# Side-chain edits to a minibinder against a plant UBC core domain protein

The binder covers the N-terminal region of its target: an extended segment, the helix that follows it and the edge of a nearby loop. The target is a UBC core domain-containing protein from flowering plants (Mesangiospermae), and the binder is a 76-residue miniprotein that meets it with a β-sheet.

Target sequence: MTLGSGGSSVVVPRNFRLLEELERGEKGIGDGTVSYGMDDGDDIYMRSWTGTIIGPHNTVHEGRIYQLKLFCDKDYPEKPPSVRFHSRINMTCVNHETGVVEPKKFGLLANWQREYTMEDILTQLKKEMAAPHNRKLVQPPEGTYF

Starting binder sequence: GVRRVDAEFEYKGRTTIKALLETEINGATYAYVRVDLSGDPYYFLIRRTPDQIILYDLDDDDPEAQAALRLLRAAQ

Structure prediction before any mutation:
Amino acid sequence: MTLGSGGSSVVVPRNFRLLEELERGEKGIGDGTVSYGMDDGDDIYMRSWTGTIIGPHNTVHEGRIYQLKLFCDKDYPEKPPSVRFHSRINMTCVNHETGVVEPKKFGLLANWQREYTMEDILTQLKKEMAAPHNRKLVQPPEGTYF
Amino acid sequence: GVRRVDAEFEYKGRTTIKALLETEINGATYAYVRVDLSGDPYYFLIRRTPDQIILYDLDDDDPEAQAALRLLRAAQ
């Protein structure tokens, strides 16, 4: 072994990290209520991703399927992806006009760490849907888009 | 010089990184490595010092990394 596996810290580059996330998304995440995949399998820069969240039970979001776009720019994972809802949603951290998840209003994006993943973002957004300040907000018609 | 190696280590307990060729520049060891992800091989460069391992994409613009990569590719 020429690598110092037992005593050294290991830093991985952008492409390594995105390939790990691609593999995770392909294998399936938990109970399937959040998922994601790369939009263009031929994009060697792995920039554009689509996420899906199934609205949690006991909320106004229940039974709805939300599609999101995540964009991993060249500085990912040092900086977070841009995140926006394509499916319309009324939610405190989401801009009502554009669907953008506003970093100042969403803790993972506001206090981003390079170890956080697209799965973490989608999972926490689902949790936010069930938060008291979101769970009963009047929603736009199902099947409408930003 | 460049030397052929056959060494492996696991990253995060699940990802095997296999070193194929090594060289040394300025006291750091550089290795050309293969990683299998989703059934496909991918290639990276590793820079190793006593307290740190840094993986690079092969198109990284670090001059020393690129010099190492040129030596390693010439020996393939």
């Amino acid at each position: 072994m020429t690598l110092g596996s037992g005593g050294s810290s290991v830093v991985v580059p952008r492409n390594f990290r995105l390939l790990e996330e691609l593999e995770r998304g392909e294998k399936g995440i938990g109970d399937g209520t959040v998922s994601y995949g790369m939009d263009d399998g031929d994009d060697i820069y792995m920039r554009s991703w689509t996420g899906t969240i199934i609205g949690p039970h006991n909320t106004v979001h229940e039974g709805r399927i939300y599609q999101l776009k995540l964009f991993c720019d060249k500085d990912y994972p040092e900086k977070p992806p841009s995140v926006r809802f394509h499916s319309r949603i009324n939610m405190t951290c989401v801009n009502h006009e554009t669907g953008v998840v506003e970093p100042k209003k969403f803790g993972l994006l506001a206090n981003w760490q390079r170890e956080y993943t697209m799965e973490d973002i989608l999972t926490q957004l689902k949790k936010e849907m069930a938060a008291p300040h979101n769970r009963k907000l009047v929603q736009p018609p199902e099947g409408t888009y930003f | 010089g460049v030397r052929r190696v056959d060494a492996e280590f696991e990253y995060k307990g699940r990802t095997t990184i296999k070193a194929l060729l090594e060289t040394e520049i300025n006291g750091a060891t550089y290795a050309y490595v293969r990683v299998d992800l989703s059934g496909d091989p991918y290639y990276f460069l590793i820079r190793r010092t006593p307290d740190q391992i840094i993986l690079y994409d092969l198109d990284d613009d670090d001059p020393e990394a690129q010099a190492a990569l040129r030596l390693l590719r010439a020996a393939q």

All structures and outcomes here are computed, so each verdict reflects a modelled interface rather than a laboratory measurement. Each trial edits the reference, meaning the best design so far, and is compared with it. Target residues are always identified as such, and all others belong to the binder.

## 1. I53->T

The edit I53->T, in strand 5, is predicted to improve binding greatly. Isoleucine lies against target L3, S8 and V10, and its backbone pairs with target S9 and V11. Threonine keeps only the pairing with target V11. Elsewhere, R14 reaches target R24, K12 approaches the like-charged target R17, and D57 loses its packing against target N15. A smaller, polar β-branched residue may suit this strand junction, but the contacts do not explain so large a gain. The variant becomes the reference.

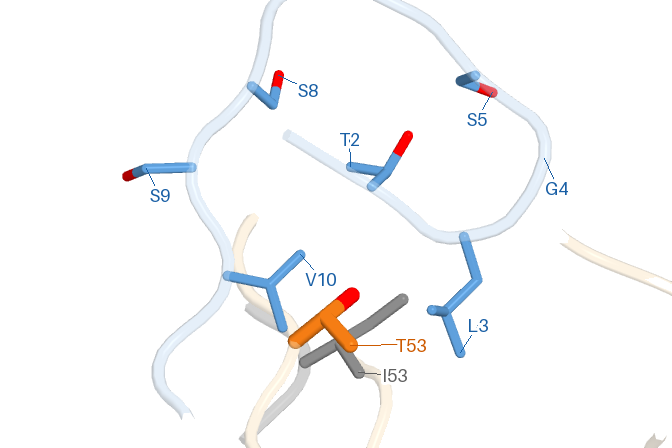
I53->T beside target L3, S8, S9 and V10, with the old side chain gray, the new one orange and target residues blue. The close-ups each come from a single predicted structure, whose polar contacts are dashed; the discussion ignores those that don't recur across predictions.

## 2. F44->T

With F44->T in strand 4, the design is expected to be a much weaker binder. The phenylalanine ring rests on target P13, N15 and F16, where the helix begins, whereas the threonine variant cannot be placed reliably on the target. Threonine is probably too short and polar to cover this largely hydrophobic patch. F44 stays.

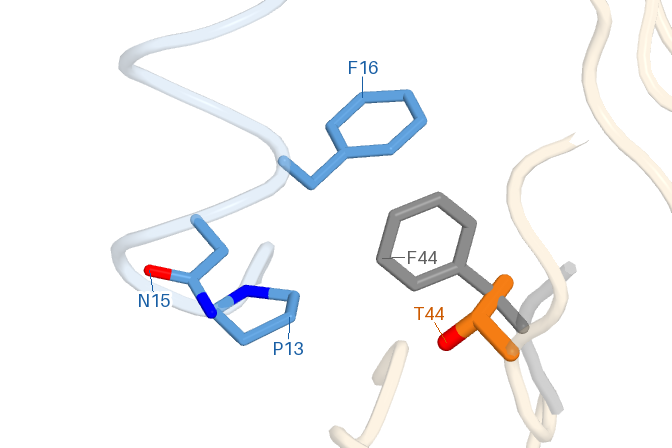
F44->T with target P13, N15 and F16.

## 3. R14->H, T53->Y and D57->H

Together, R14->H, T53->Y and D57->H come out far behind in the prediction. In the reference, R14 of strand 2 forms a salt bridge with target E20, T53 pairs with the backbone of target V11, and loop residue D57 touches target P13 and hydrogen-bonds to target N15. The variant has no dependable binding geometry. Lost polar contacts or crowding by tyrosine could be responsible, but the effects cannot be separated. None of the edits is kept.

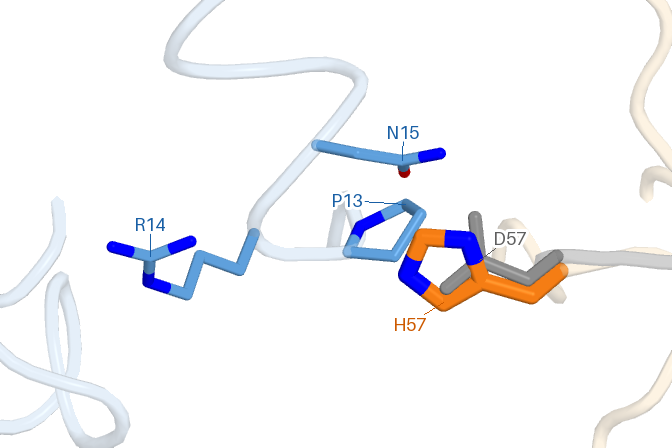
D57->H near target P13, R14 and N15, with the variant laid onto the earlier design's pose.

## 4. K12->D

The loop edit K12->D is predicted to be severely damaging. Lysine sits near the positive target R17, so reversing its charge might seem helpful, yet the modelled complex becomes uncertain. The reference contacts do not account for this. One possibility is that aspartate is repelled by target E20, which forms a salt bridge with K12 in the starting design. Lysine is retained.

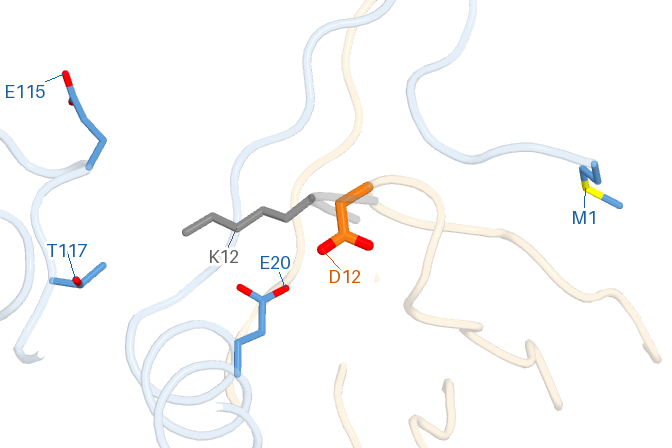
K12->D with target M1, E20, E115 and T117.

## 5. Y11->H

The Y11->H variant, altered in strand 1, is predicted to bind much more weakly. Tyrosine spans target V10, V12, F16 and E20, linking the extended segment to the helix, while histidine reaches only target F16. T15 gains a hydrogen bond to target E20, but R14 loses its contacts with target E20 and R24. The smaller, more polar ring probably leaves the target's valines poorly covered. The reference is unchanged.

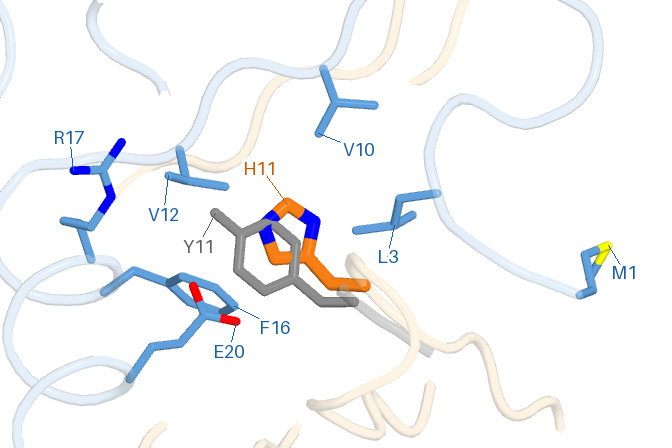
Y11->H among target V10, V12, F16 and E20.

## 6. D40->R

In strand 4, D40->R is predicted to be advantageous. Aspartate makes no persistent contact, whereas arginine lies against target G41 and hydrogen-bonds to its backbone. Removing a negative charge near target D42 may also help. Other contacts rearrange: E8 pairs with the backbone of target M1, V35 meets target L19, and K12 replaces R14 as the salt-bridge partner of target E20. The edit is carried forward.

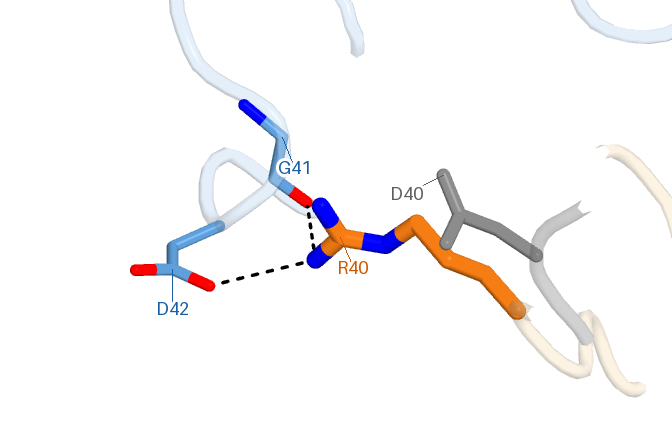
D40->R beside target G41 and D42, with the old binder laid onto the new pose.

## 7. L55->D

L55->D, in strand 5, is predicted to impair binding severely. Leucine covers target V12, P13 and F16 while its backbone pairs with target V11. Aspartate holds none of these contacts, and the binder shifts. E8 and E10 lose their backbone pairing with the target's N-terminus, and new contacts, including a salt bridge from R40 to target E26, do not compensate. The likely cause is the cost of burying a charge against a nonpolar surface. L55 stays.

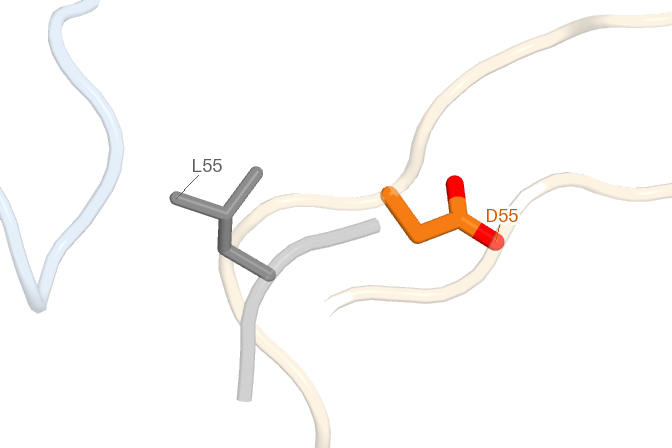
L55->D, with the old binder laid onto the new pose and no target residue close enough to be drawn.

## 8. R40->M

R40->M comes out far behind the reference in the prediction. Methionine is long and flexible, but its side chain cannot donate arginine's hydrogen bond to target G41, and it finds no lasting partner. The salt bridge from K12 to target E20 also disappears, as do contacts of V35 with target L19 and L37 with target L22. This target loop appears to prefer a polar neighbor, and R40 is retained.

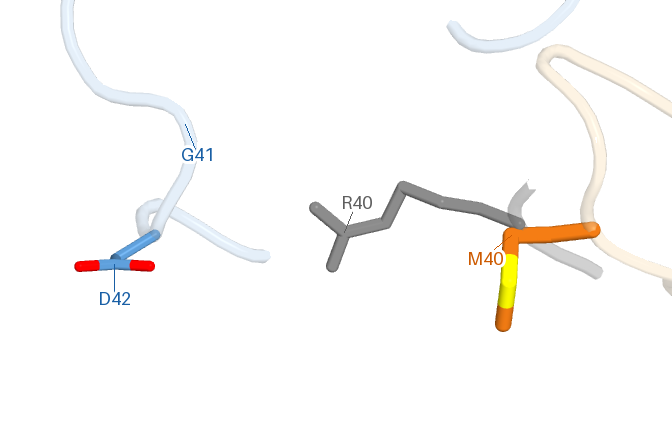
R40->M with target G41 and D42.

## 9. T15->I

With T15->I in strand 2, the design is predicted to bind more tightly. Threonine hydrogen-bonds to target E23, and isoleucine trades that bond for packing against target F16, E20 and E23. Neighboring R14 gains a salt bridge with target E23. Isoleucine preserves the β-branching that suits a strand and plausibly extends the hydrophobic cover around target F16, while the glutamate still has a polar partner. This variant is the new reference.

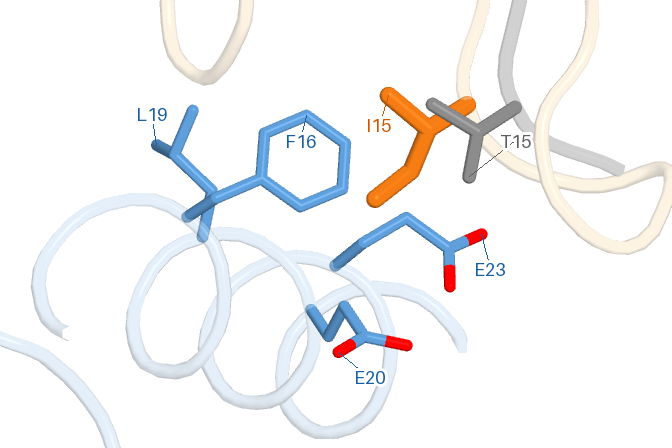
T15->I facing target F16, L19, E20 and E23.

## 10. E10->L

The strand 1 edit E10->L is predicted to be tolerated, with essentially no change. Both residues pair with target M1 and L3 through the backbone, which probably explains why the side chain matters little. Added hydrogen bonds, from the K12 backbone to target L3 and from D59 to target Y45, bring no clear benefit. The reference keeps E10.

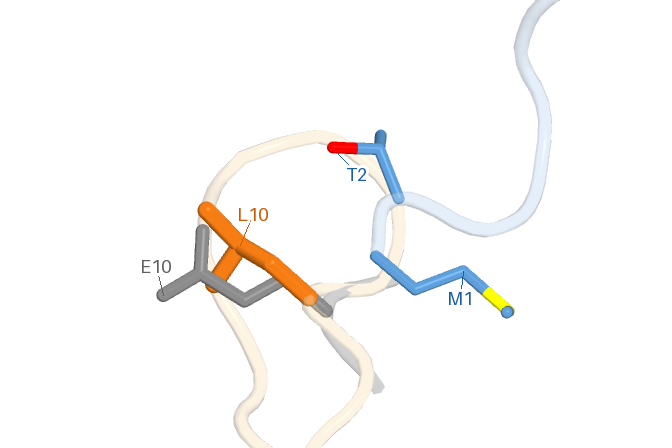
E10->L alongside target M1 and T2.

## 11. L37->V

L37->V, in strand 3, comes out level in the prediction. Valine touches the same helix residues as leucine, target L19, L22 and E23, so a shorter aliphatic side chain seems sufficient. S38 adds a backbone hydrogen bond to target E26, and T53 meets target L3. The edit is not carried forward.

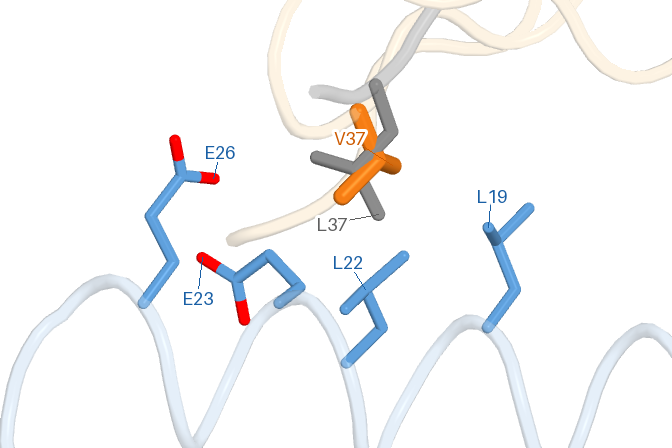
L37->V with target L19, L22, E23 and E26.

## 12. I25->R, I46->M and L71->I

The combination of I25->R, I46->M and L71->I is expected to give a stronger binder. Position 25 in strand 2 and position 71 in the binder's helix have no sustained target contact before or after. Position 46, in strand 4, only grazes target L3 with either side chain. T53 gains packing against target L3, but the contacts offer little explanation, and no single edit can be credited. All three enter the reference.

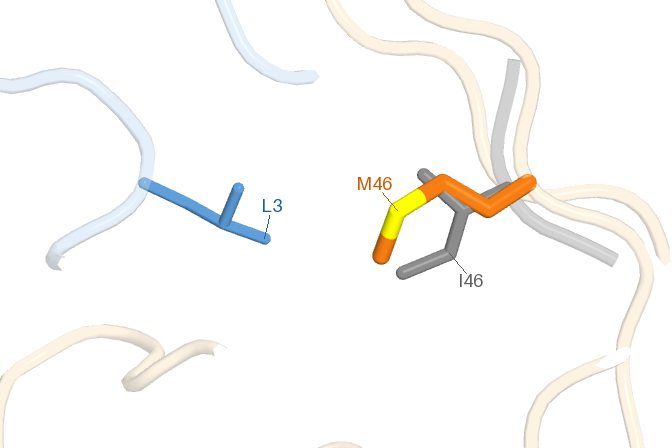
I46->M near target L3.

## 13. D51->Y

The loop edit D51->Y leaves predicted binding about the same. Aspartate and tyrosine both pair with target S9 through the main chain, an interaction that apparently accepts very different side chains. R40 gains packing against target G41 and a salt bridge with target D42, without a net advantage. D51 stays.

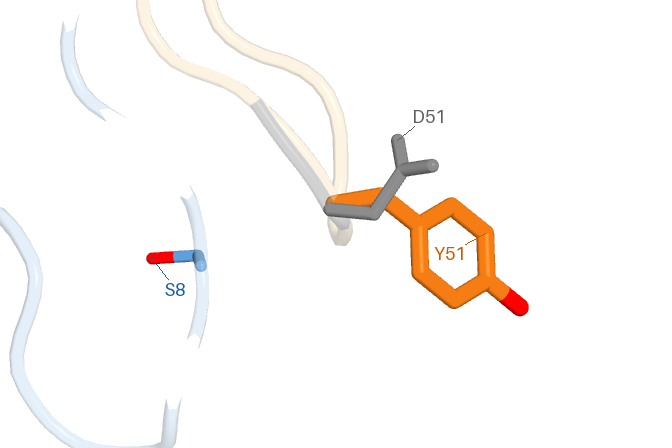
D51->Y beside target S8.

## 14. R40->Q

R40->Q is predicted to be tolerated, with no clear gain or loss. Arginine's hydrogen bond to the backbone of target G41 gives way to a glancing contact with that residue, so neither the bond nor the positive charge seems essential in this reference. Taken with aspartate and methionine, both assessed in earlier backgrounds, the result suggests a preference for a polar, non-acidic side chain. The reference retains arginine.

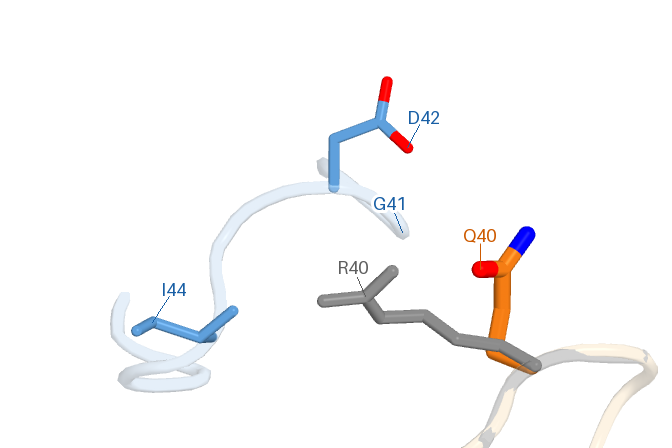
R40->Q with target G41, D42 and I44.

## 15. V35->Y, L37->F and L55->F

The variant carrying V35->Y, L37->F and L55->F is predicted to bind more weakly. In strand 3, Y35 still meets target L19, while F37 leaves that residue and reaches target E26. F55 keeps leucine's contacts and adds target L3 and V10. Elsewhere, Y11 loses target E20, and R14 gives up packing against target E23 while gaining a salt bridge with target E20. The added rings may disturb the fit of the sheet, although no one edit can be blamed. All are set aside.

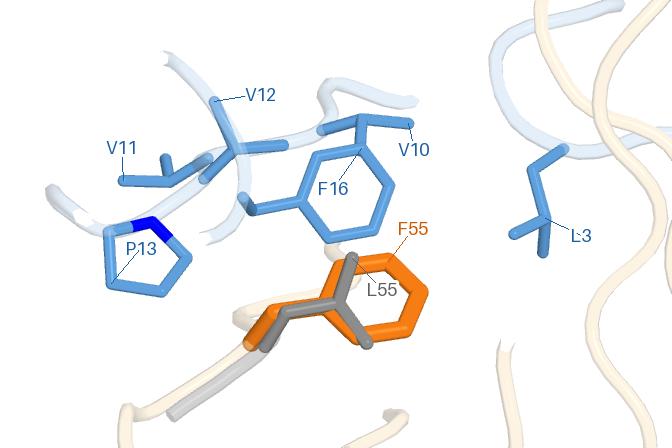
L55->F among target L3, V10, V11, V12, P13 and F16.

## 16. R14->K

After R14->K, the design is expected to bind about as well as the reference. Arginine forms a salt bridge with target E23 but also lies near the positive target K27, whereas lysine only brushes target E23. The loss of an attraction may be offset by the loss of a repulsion. The binder keeps R14.

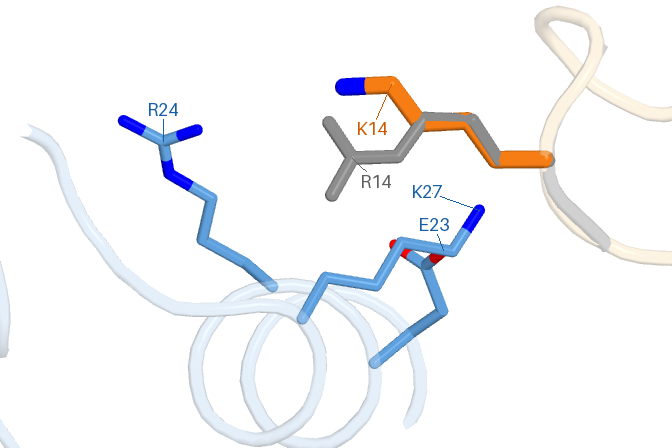
R14->K near target E23, R24 and K27.

## 17. Y11->H, S38->H and D59->I

Combining Y11->H, S38->H and D59->I is predicted to be highly damaging. In the reference, Y11 contacts target L3, V10, V12, F16 and E20. Of the two loop residues, S38 hydrogen-bonds to target E26 and D59 skims target Y45. The variant yields no trustworthy arrangement with the target. Y11->H is a likely contributor, given its effect alone in trial 5, but the roles of the other edits are unresolved. The reference stands.

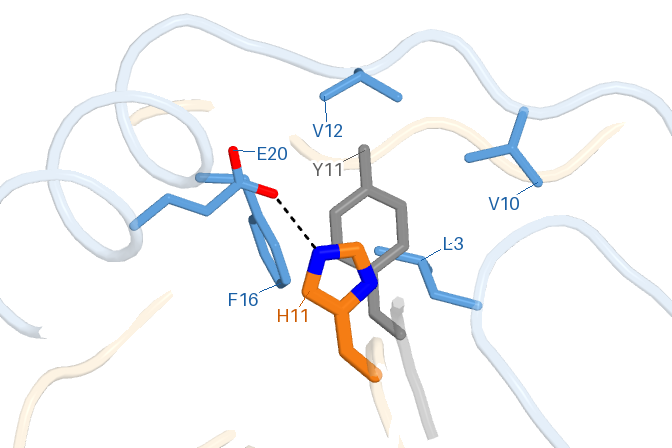
Y11->H with target L3, V10, V12, F16 and E20.

## The best design and what the target favors

The best design is the variant from trial 12, which comes out far ahead of the start in the prediction. It carries T15->I, I25->R, D40->R, I46->M, I53->T and L71->I.

Final binder sequence: GVRRVDAEFEYKGRITIKALLETERNGATYAYVRVDLSGRPYYFLMRRTPDQTILYDLDDDDPEAQAALRILRAAQ

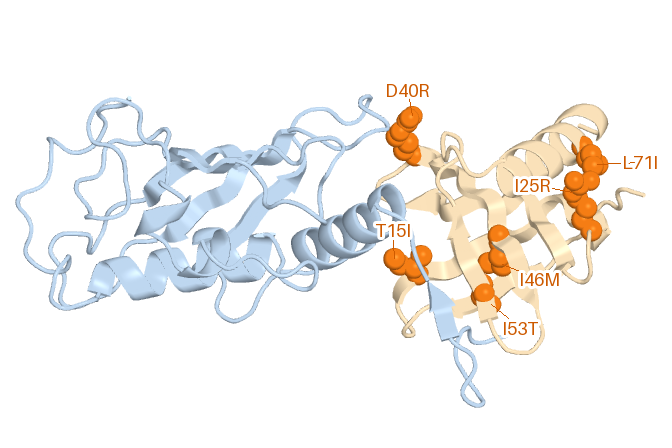
The whole final complex, with the target pale blue, the binder pale orange and side chains that differ from the start as orange spheres.

The predictions favor a hydrophobic center built around target F16 and its neighbors. It calls for large aromatic side chains at Y11 and F44 and nonpolar ones at L55 and I15, with I17 also in contact. Along the target helix, V35, L37 and Y42 cover target L19, and either leucine or valine serves at position 37.

Backbone pairing flanks this center, joining strand 1 to target M1 and L3, and strand 5 and its preceding loop to target S9 and V11. Positions 10 and 51 accept the very different side chains tried, while position 53 favors threonine over isoleucine. At the rim, the predictions favor lysine over aspartate at position 12, arginine or lysine at 14, and arginine or glutamine at 40.

The predictions argue against smaller, more polar residues at positions 11 and 44, aspartate at 12, 40 or 55, methionine at 40, and enlarging 35, 37 and 55 to aromatic residues all at once.